# Side-chain swaps in a minibinder against a Bacillota acyl carrier protein

The target is an acyl carrier protein from Bacillota, a small protein that carries intermediates in fatty acid synthesis. Its site is mostly helical, with acidic residues such as D38, E41, E47, D48 and D56 surrounding the nonpolar L37, V40, M44, L59 and V60.

Target sequence: MDYLETVIDLISKNLEVPKEKLNAQTDIVNDLDADSLDLVEMVMNIEDEFDIQIDDDVLVNLHTIGDVARELEELDTNR

Starting binder: QPKRTFIFRAYKENEKGEYAAAMRLTLVGNILSARIYLFKDGEIIVLTAKFDAKDRGVDPDDREDIIKAGREIIEEALDEYIAEQ

Folding the sequences together gives this model.
């Protein structure tokens, strides 16, 4: 599974941003005019879709699309 | 037992500023598990709690009842956080 592309698809849909503007280095809050509430809510949606739970300390420190994709890959493949 | 997840957000403002919350509420059997993030001025506070649905007067088979309870839970948490500031 391409986790980066999956997260990009979800972010593009949830924030209504063209996928062409998104990459692993995109900072979700600072680059996409989202706030910390939007970030947390989106990560919660990912947790639900994949039936995983990201530790609270990790979740609040996720910043880029790449950070989210790497965490998702680690948890989804190590269950 | 099936897991059902509900996601809530809440927002309030007063003369001291703006406050926000996000909550993931998960029901497994009769247990409601809440994970709540509270936001003020860049600070994030994380709270967790578990509730027995029947003790809270929530029908675990009634989606609307669960949503109503979740709304109450997140609003109470946000109100308490604001009162402590």
């Amino acid at each position: 599974m391409d986790y980066l592309e999956t997260v990009i698809d979800l972010i593009s849909k949830n924030l209504e941003v063209p996928k062409e503007k998104l990459n692993a280095q995109t900072d979700i809050v600072n680059d996409l005019d989202a706030d910390s509430l939007d970030l947390v809510e989106m990560v919660m949606n990912i947790e639900d879709e994949f039936d995983i739970q990201i530790d609270d300390d990790v979740l609040v420190n996720l910043h880029t699309i790449g950070d989210v994709a790497r965490e998702l890959e680690e948890l989804d493949t190590n269950r | 037992q099936p897991k059902r997840t509900f996601i809530f957000r809440a927002y309030k403002e007063n003369e001291k500023g703006e406050y926000a919350a996000a909550m993931r509420l998960t029901l497994v059997g009769n247990i409601l598990s809440a994970r709540i993030y509270l936001f003020k001025d860049g600070e994030i506070i994380v709270l967790t709690a578990k509730f027995d649905a029947k003790d809270r007067g929530v029908d675990p088979d009634d989606r609307e009842d669960i949503i109503k309870a979740g709304r109450e839970i997140i609003e109470e948490a946000l109100d308490e956080y604001i009162a402590e500031q």

The 85-residue binder faces this site with four strands. Each round alters the working design, the best so far, and is compared with it. All structures and outcomes here are model predictions, and none has been measured.

## 1. F39N

The F39N swap leaves predicted binding about level and is not kept. On strand 3, the binder's phenylalanine rests against target S36, L37 and V40, whereas asparagine finds no lasting partner. Binder I44 newly touches target S36, which may partly compensate.

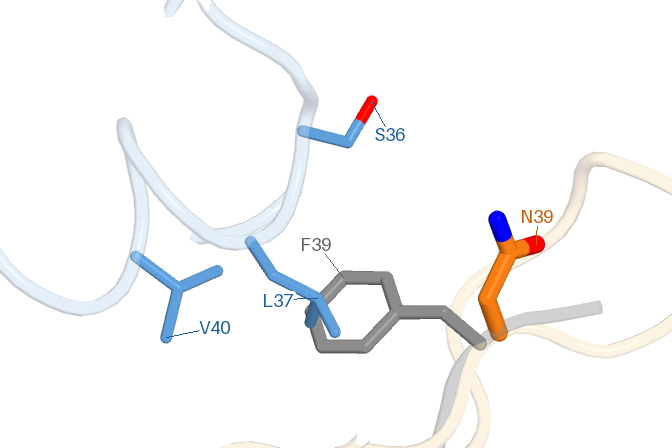
F39N with target S36, L37 and V40; close-ups show the old side chain gray, the new one orange and target residues blue. Only one of the repeated predictions is pictured each time, with dashes for its possible hydrogen bonds; only those that persist from model to model count as bonds in the text.

## 2. A22L

A22L outperforms the working design in silico and is carried forward. The strand 2 alanine only grazes target L37, V40 and M44, while leucine packs against all three and E41, probably filling a nonpolar gap. Binder R24 also gains a salt bridge to target D48, although binder T5 loses its hydrogen bond to D48 and binder I7 leaves target N45.

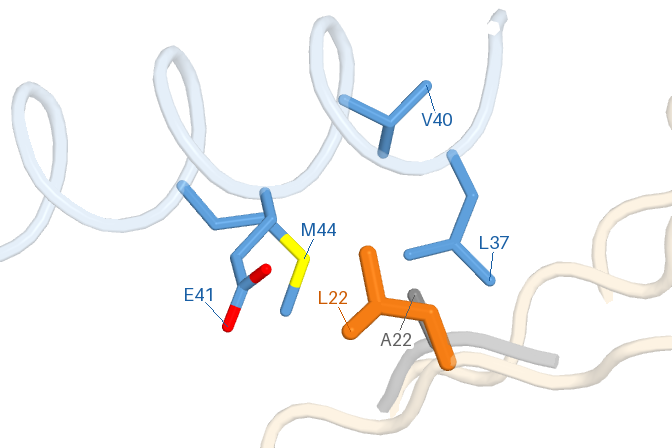
A22L with target L37, V40, E41 and M44.

## 3. A21L, F39I and T48K

Together, A21L, F39I and T48K are far inferior by the score. Binder L21 loses alanine's faint touch on target L37, I39 keeps target S36 and L37 but not V40, and K48 forms a salt bridge with target D56. Elsewhere, binder I44 picks up target V40, but binder R9, Y11 and Y37 lose links to target D38, L37 and D56, respectively. No single swap can be blamed.

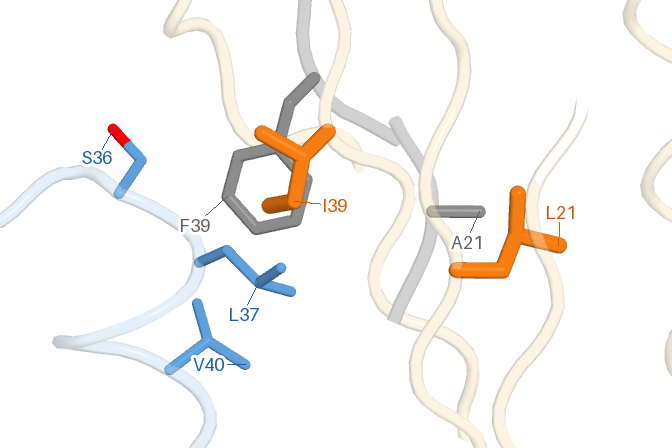
F39I and A21L with target S36, L37 and V40.

## 4. K3H, I7M and L22F

Combining K3H, I7M and L22F is predicted to diminish binding sharply, and the binder can no longer be placed reliably. Beforehand, its K3 pairs with target D51, I7 brushes target E41, N45 and D48, and L22 sits against the nonpolar patch. Phenylalanine may be too bulky there, but the effects cannot be separated.

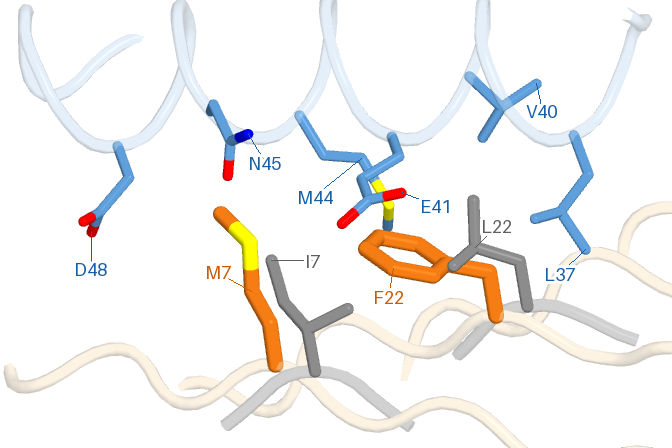
L22F and I7M with target L37, V40, E41, M44, N45 and D48.

## 5. Y37F

With Y37F the binder is predicted to bind better, and the swap joins the working design. The strand 3 ring still lies against target V40, M44, L59 and V60, losing only its hydrogen bond to target D56. That bond perhaps fails to repay the cost of stripping water from a hydroxyl in largely nonpolar surroundings.

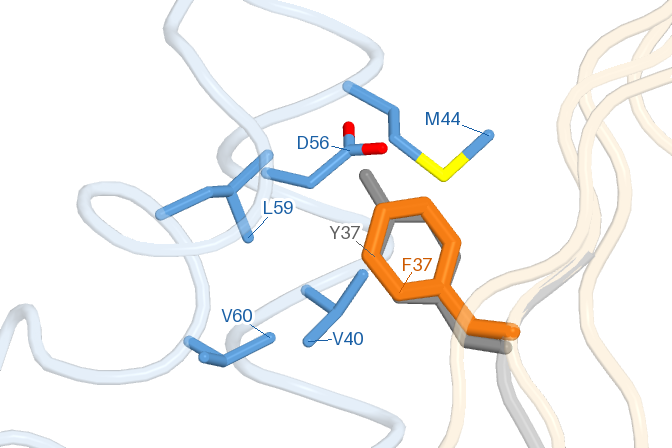
Y37F with target V40, M44, D56, L59 and V60.

## 6. R35M

R35M underperforms badly in silico. The strand 3 arginine forms salt bridges with target E47 and D56 and a hydrogen bond to the backbone of target I54. Uncharged methionine cannot replace these, which plausibly explains why the variant has no dependable placement.

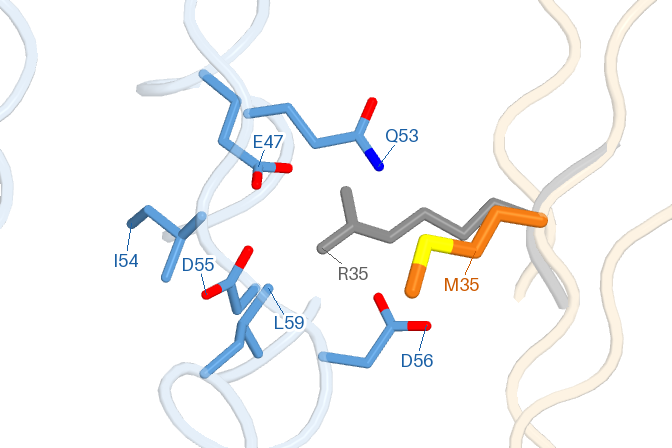
R35M, laid onto the earlier design's pose, with target E47, I54 and D56.

## 7. I44L

Predicted binding is much worse with I44L. The binder's strand 4 isoleucine leans on target V60, and with leucine the binding arrangement becomes uncertain. That contact hardly explains so large a change; isoleucine's branching near the backbone may suit the strand better.

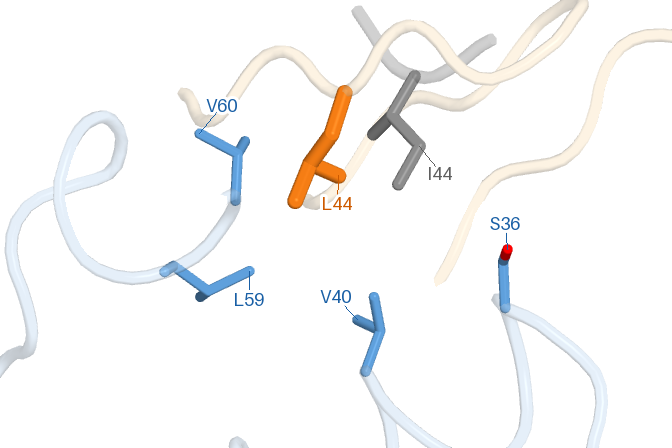
I44L with target S36, V40, L59 and V60.

## 8. F37I

The F37I variant is markedly inferior by the score. Isoleucine retains target V40 and M44 but loses L59 and V60, while binder R35 newly touches target M44. The position seems to need the reach of a ring, which both tyrosine and phenylalanine supply.

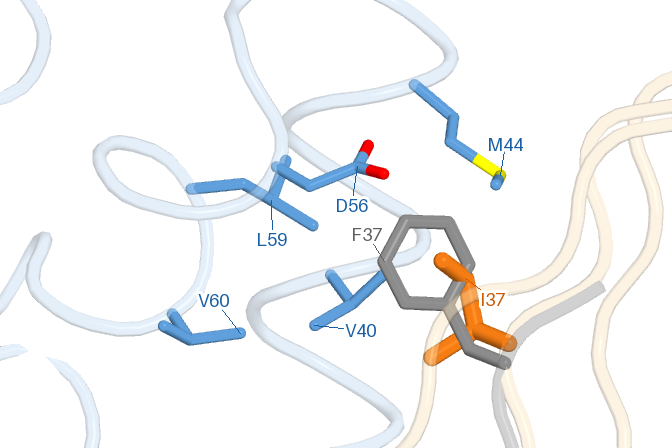
F37I with target V40, M44, L59 and V60.

## 9. R24V

R24V is predicted to diminish binding greatly. On strand 2, valine preserves arginine's contact with target M44 but not its salt bridge to target E47. A long, positively charged side chain appears important beside this acidic edge.

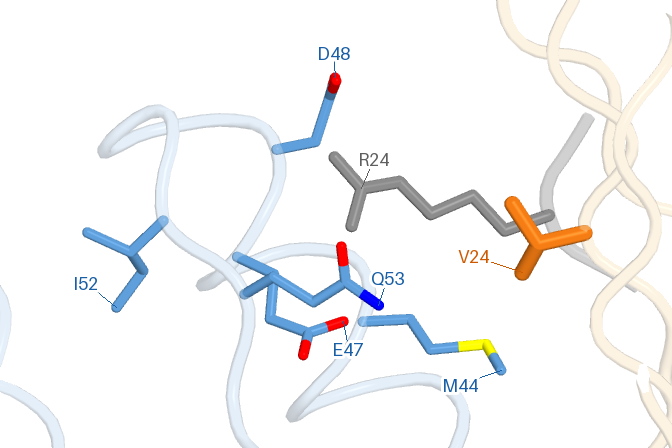
R24V with target M44, E47 and D48.

## 10. M23F

M23F underperforms the working design in silico. Both methionine and phenylalanine at this strand 2 position merely skim target M44, so the contacts do not explain the decline.

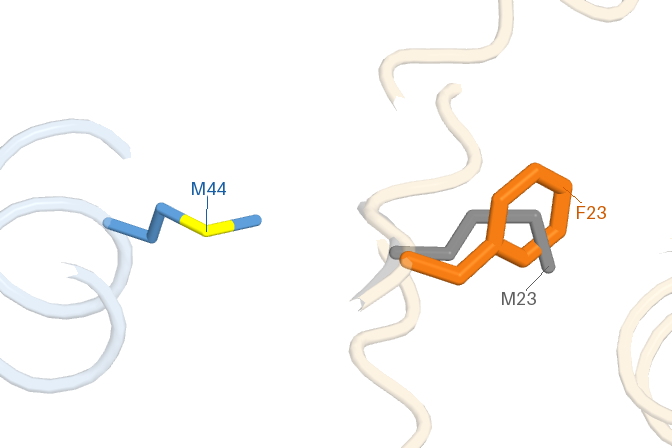
M23F with target M44.

## 11. K3D

The K3D variant is roughly equivalent by the score and is not adopted. The binder's loop lysine forms a salt bridge with target D51, while aspartate makes no persistent contact. Tolerance of a charge reversal suggests that this peripheral pair contributes little.

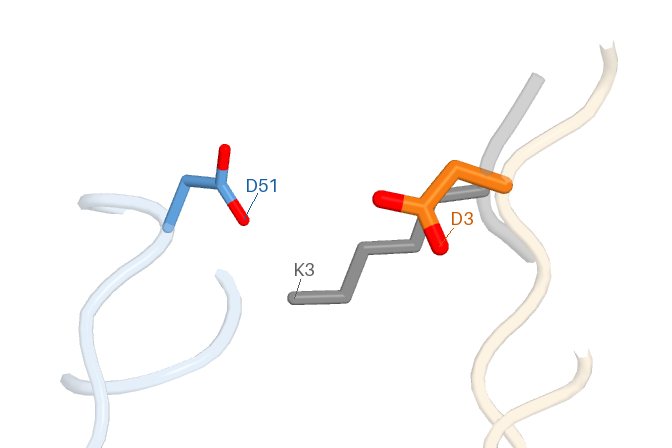
K3D with target D51.

## 12. L22Q

After L22Q, the binder is predicted to bind far worse and has no well-defined position on the target. Leucine here nestles against target V40, E41 and M44. Glutamine is similar in size, but its polar amide is probably a poor match for this mostly nonpolar surface.

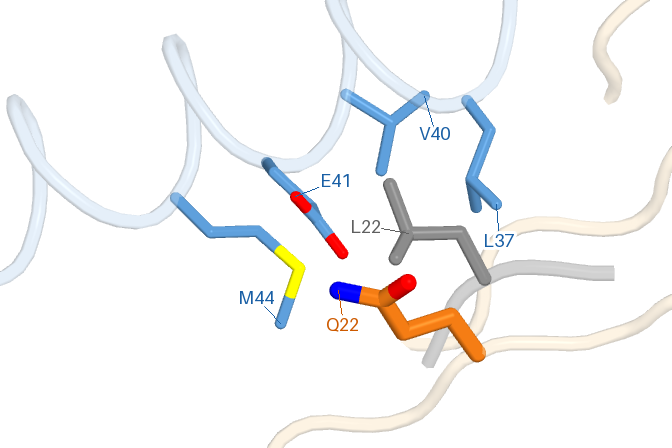
L22Q with target L37, V40, E41 and M44.

## 13. R24K

R24K is predicted to boost binding and enters the working design. Lysine keeps the contact with target M44 and the salt bridge to E47, and also pairs with target D48, which arginine does not in the preceding model. Its compact charged tip may fit better between the two carboxylates.

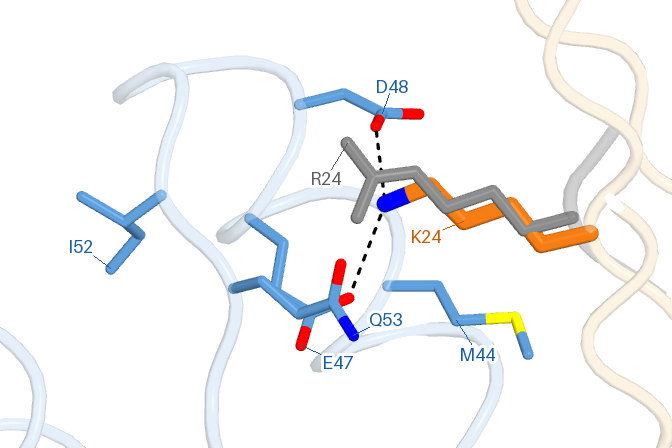
R24K with target M44, E47 and D48.

## 14. Y11F

Y11F performs about the same in silico, so tyrosine stays. Either ring on the binder's strand 1 rests on target L37, suggesting that the hydroxyl matters little.

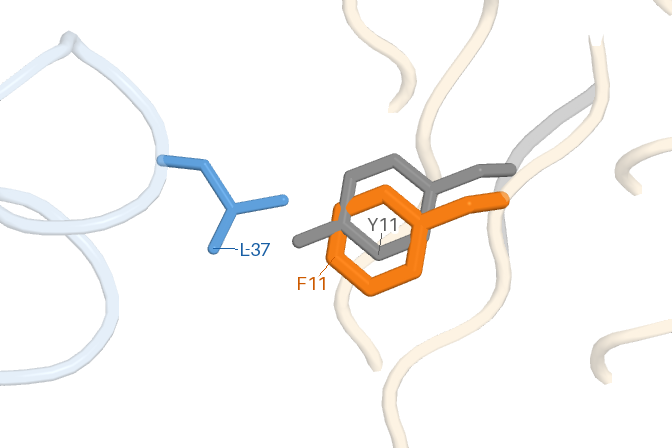
Y11F with target L37.

## 15. K24S, R35G and V46M

The combination of K24S, R35G and V46M is far inferior by the score, leaving no trustworthy model of the complex. It removes the side chains that form salt bridges with target E47, D48 and D56, and enlarges the strand 4 valine beside target D56. Lost charge is a likely cause, consistent with rounds 6 and 9, though no swap is isolated.

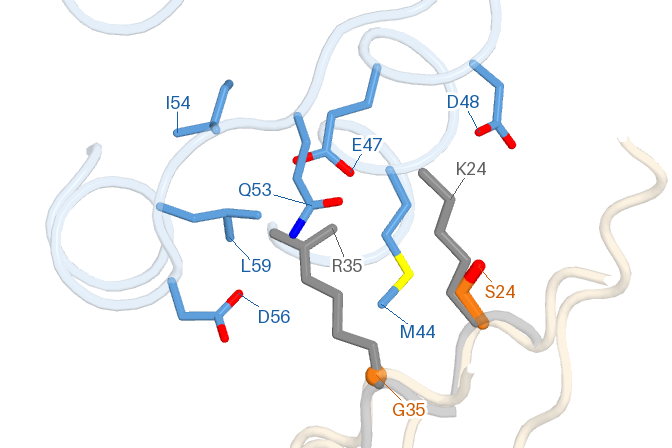
R35G and K24S, laid onto the earlier design's pose, with target M44, E47, D48 and D56.

## 16. T5S, S33T and T48V

Made together, T5S, S33T and T48V are superior by the score, and all are kept. On strand 1, binder S5 hydrogen-bonds to target D48, where threonine only packs. Binder position 33 still has no stable target contact, and binder position 48 still just brushes target D56. Binder K24 gains a hydrogen bond to the backbone of target M44, and binder F37 now touches target D56. The credit belongs to the set as a whole.

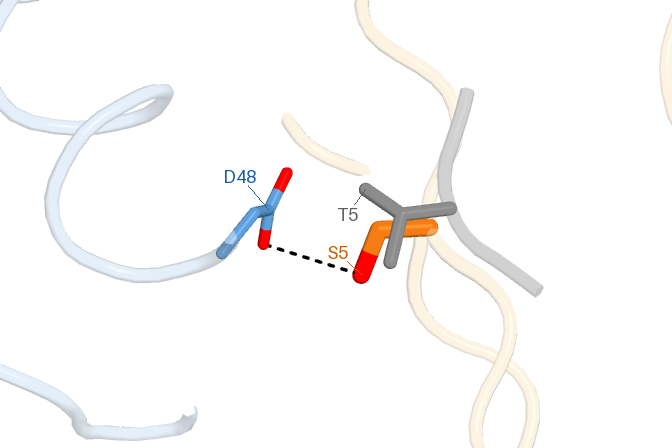
T5S with target D48.

## The final design and what the target favors

The best design carries T5S, A22L, R24K, S33T, Y37F and T48V. It is predicted to bind far better than the start, with a confidently modelled interface.

Final binder: QPKRSFIFRAYKENEKGEYAALMKLTLVGNILTARIFLFKDGEIIVLVAKFDAKDRGVDPDDREDIIKAGREIIEEALDEYIAEQ

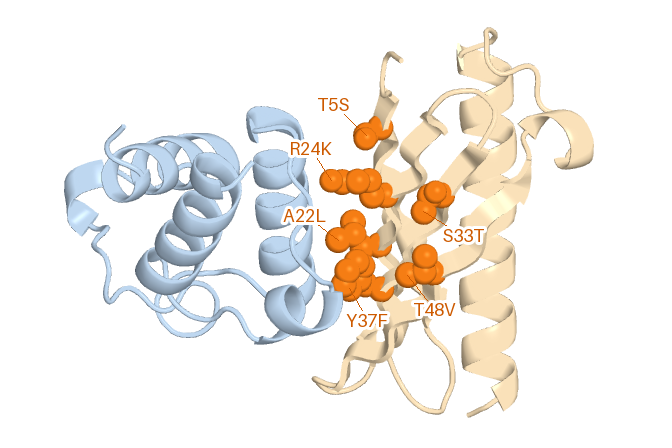
The whole final complex, with the target pale blue, the binder pale orange and side chains that differ from the start as orange spheres.

The predictions favor a nonpolar center bordered by positive charge. In the center, binder L22 covers target L37, V40, E41 and M44, binder F37 spans target V40, M44, L59 and V60, and binder I44 meets target V60. At the border, lysine at binder position 24 pairs with target E47 and D48, and arginine at 35 with target E47 and D56. Binder R9 also bridges target D38 and E41, although it is never varied.

Binder positions 3, 11 and 39 tolerate the single swaps tried. The predictions argue against removing the charge at binder position 24 or 35, placing alanine or glutamine at 22, or replacing the ring at 37 with isoleucine. They also disfavor leucine at binder position 44 and phenylalanine at 23.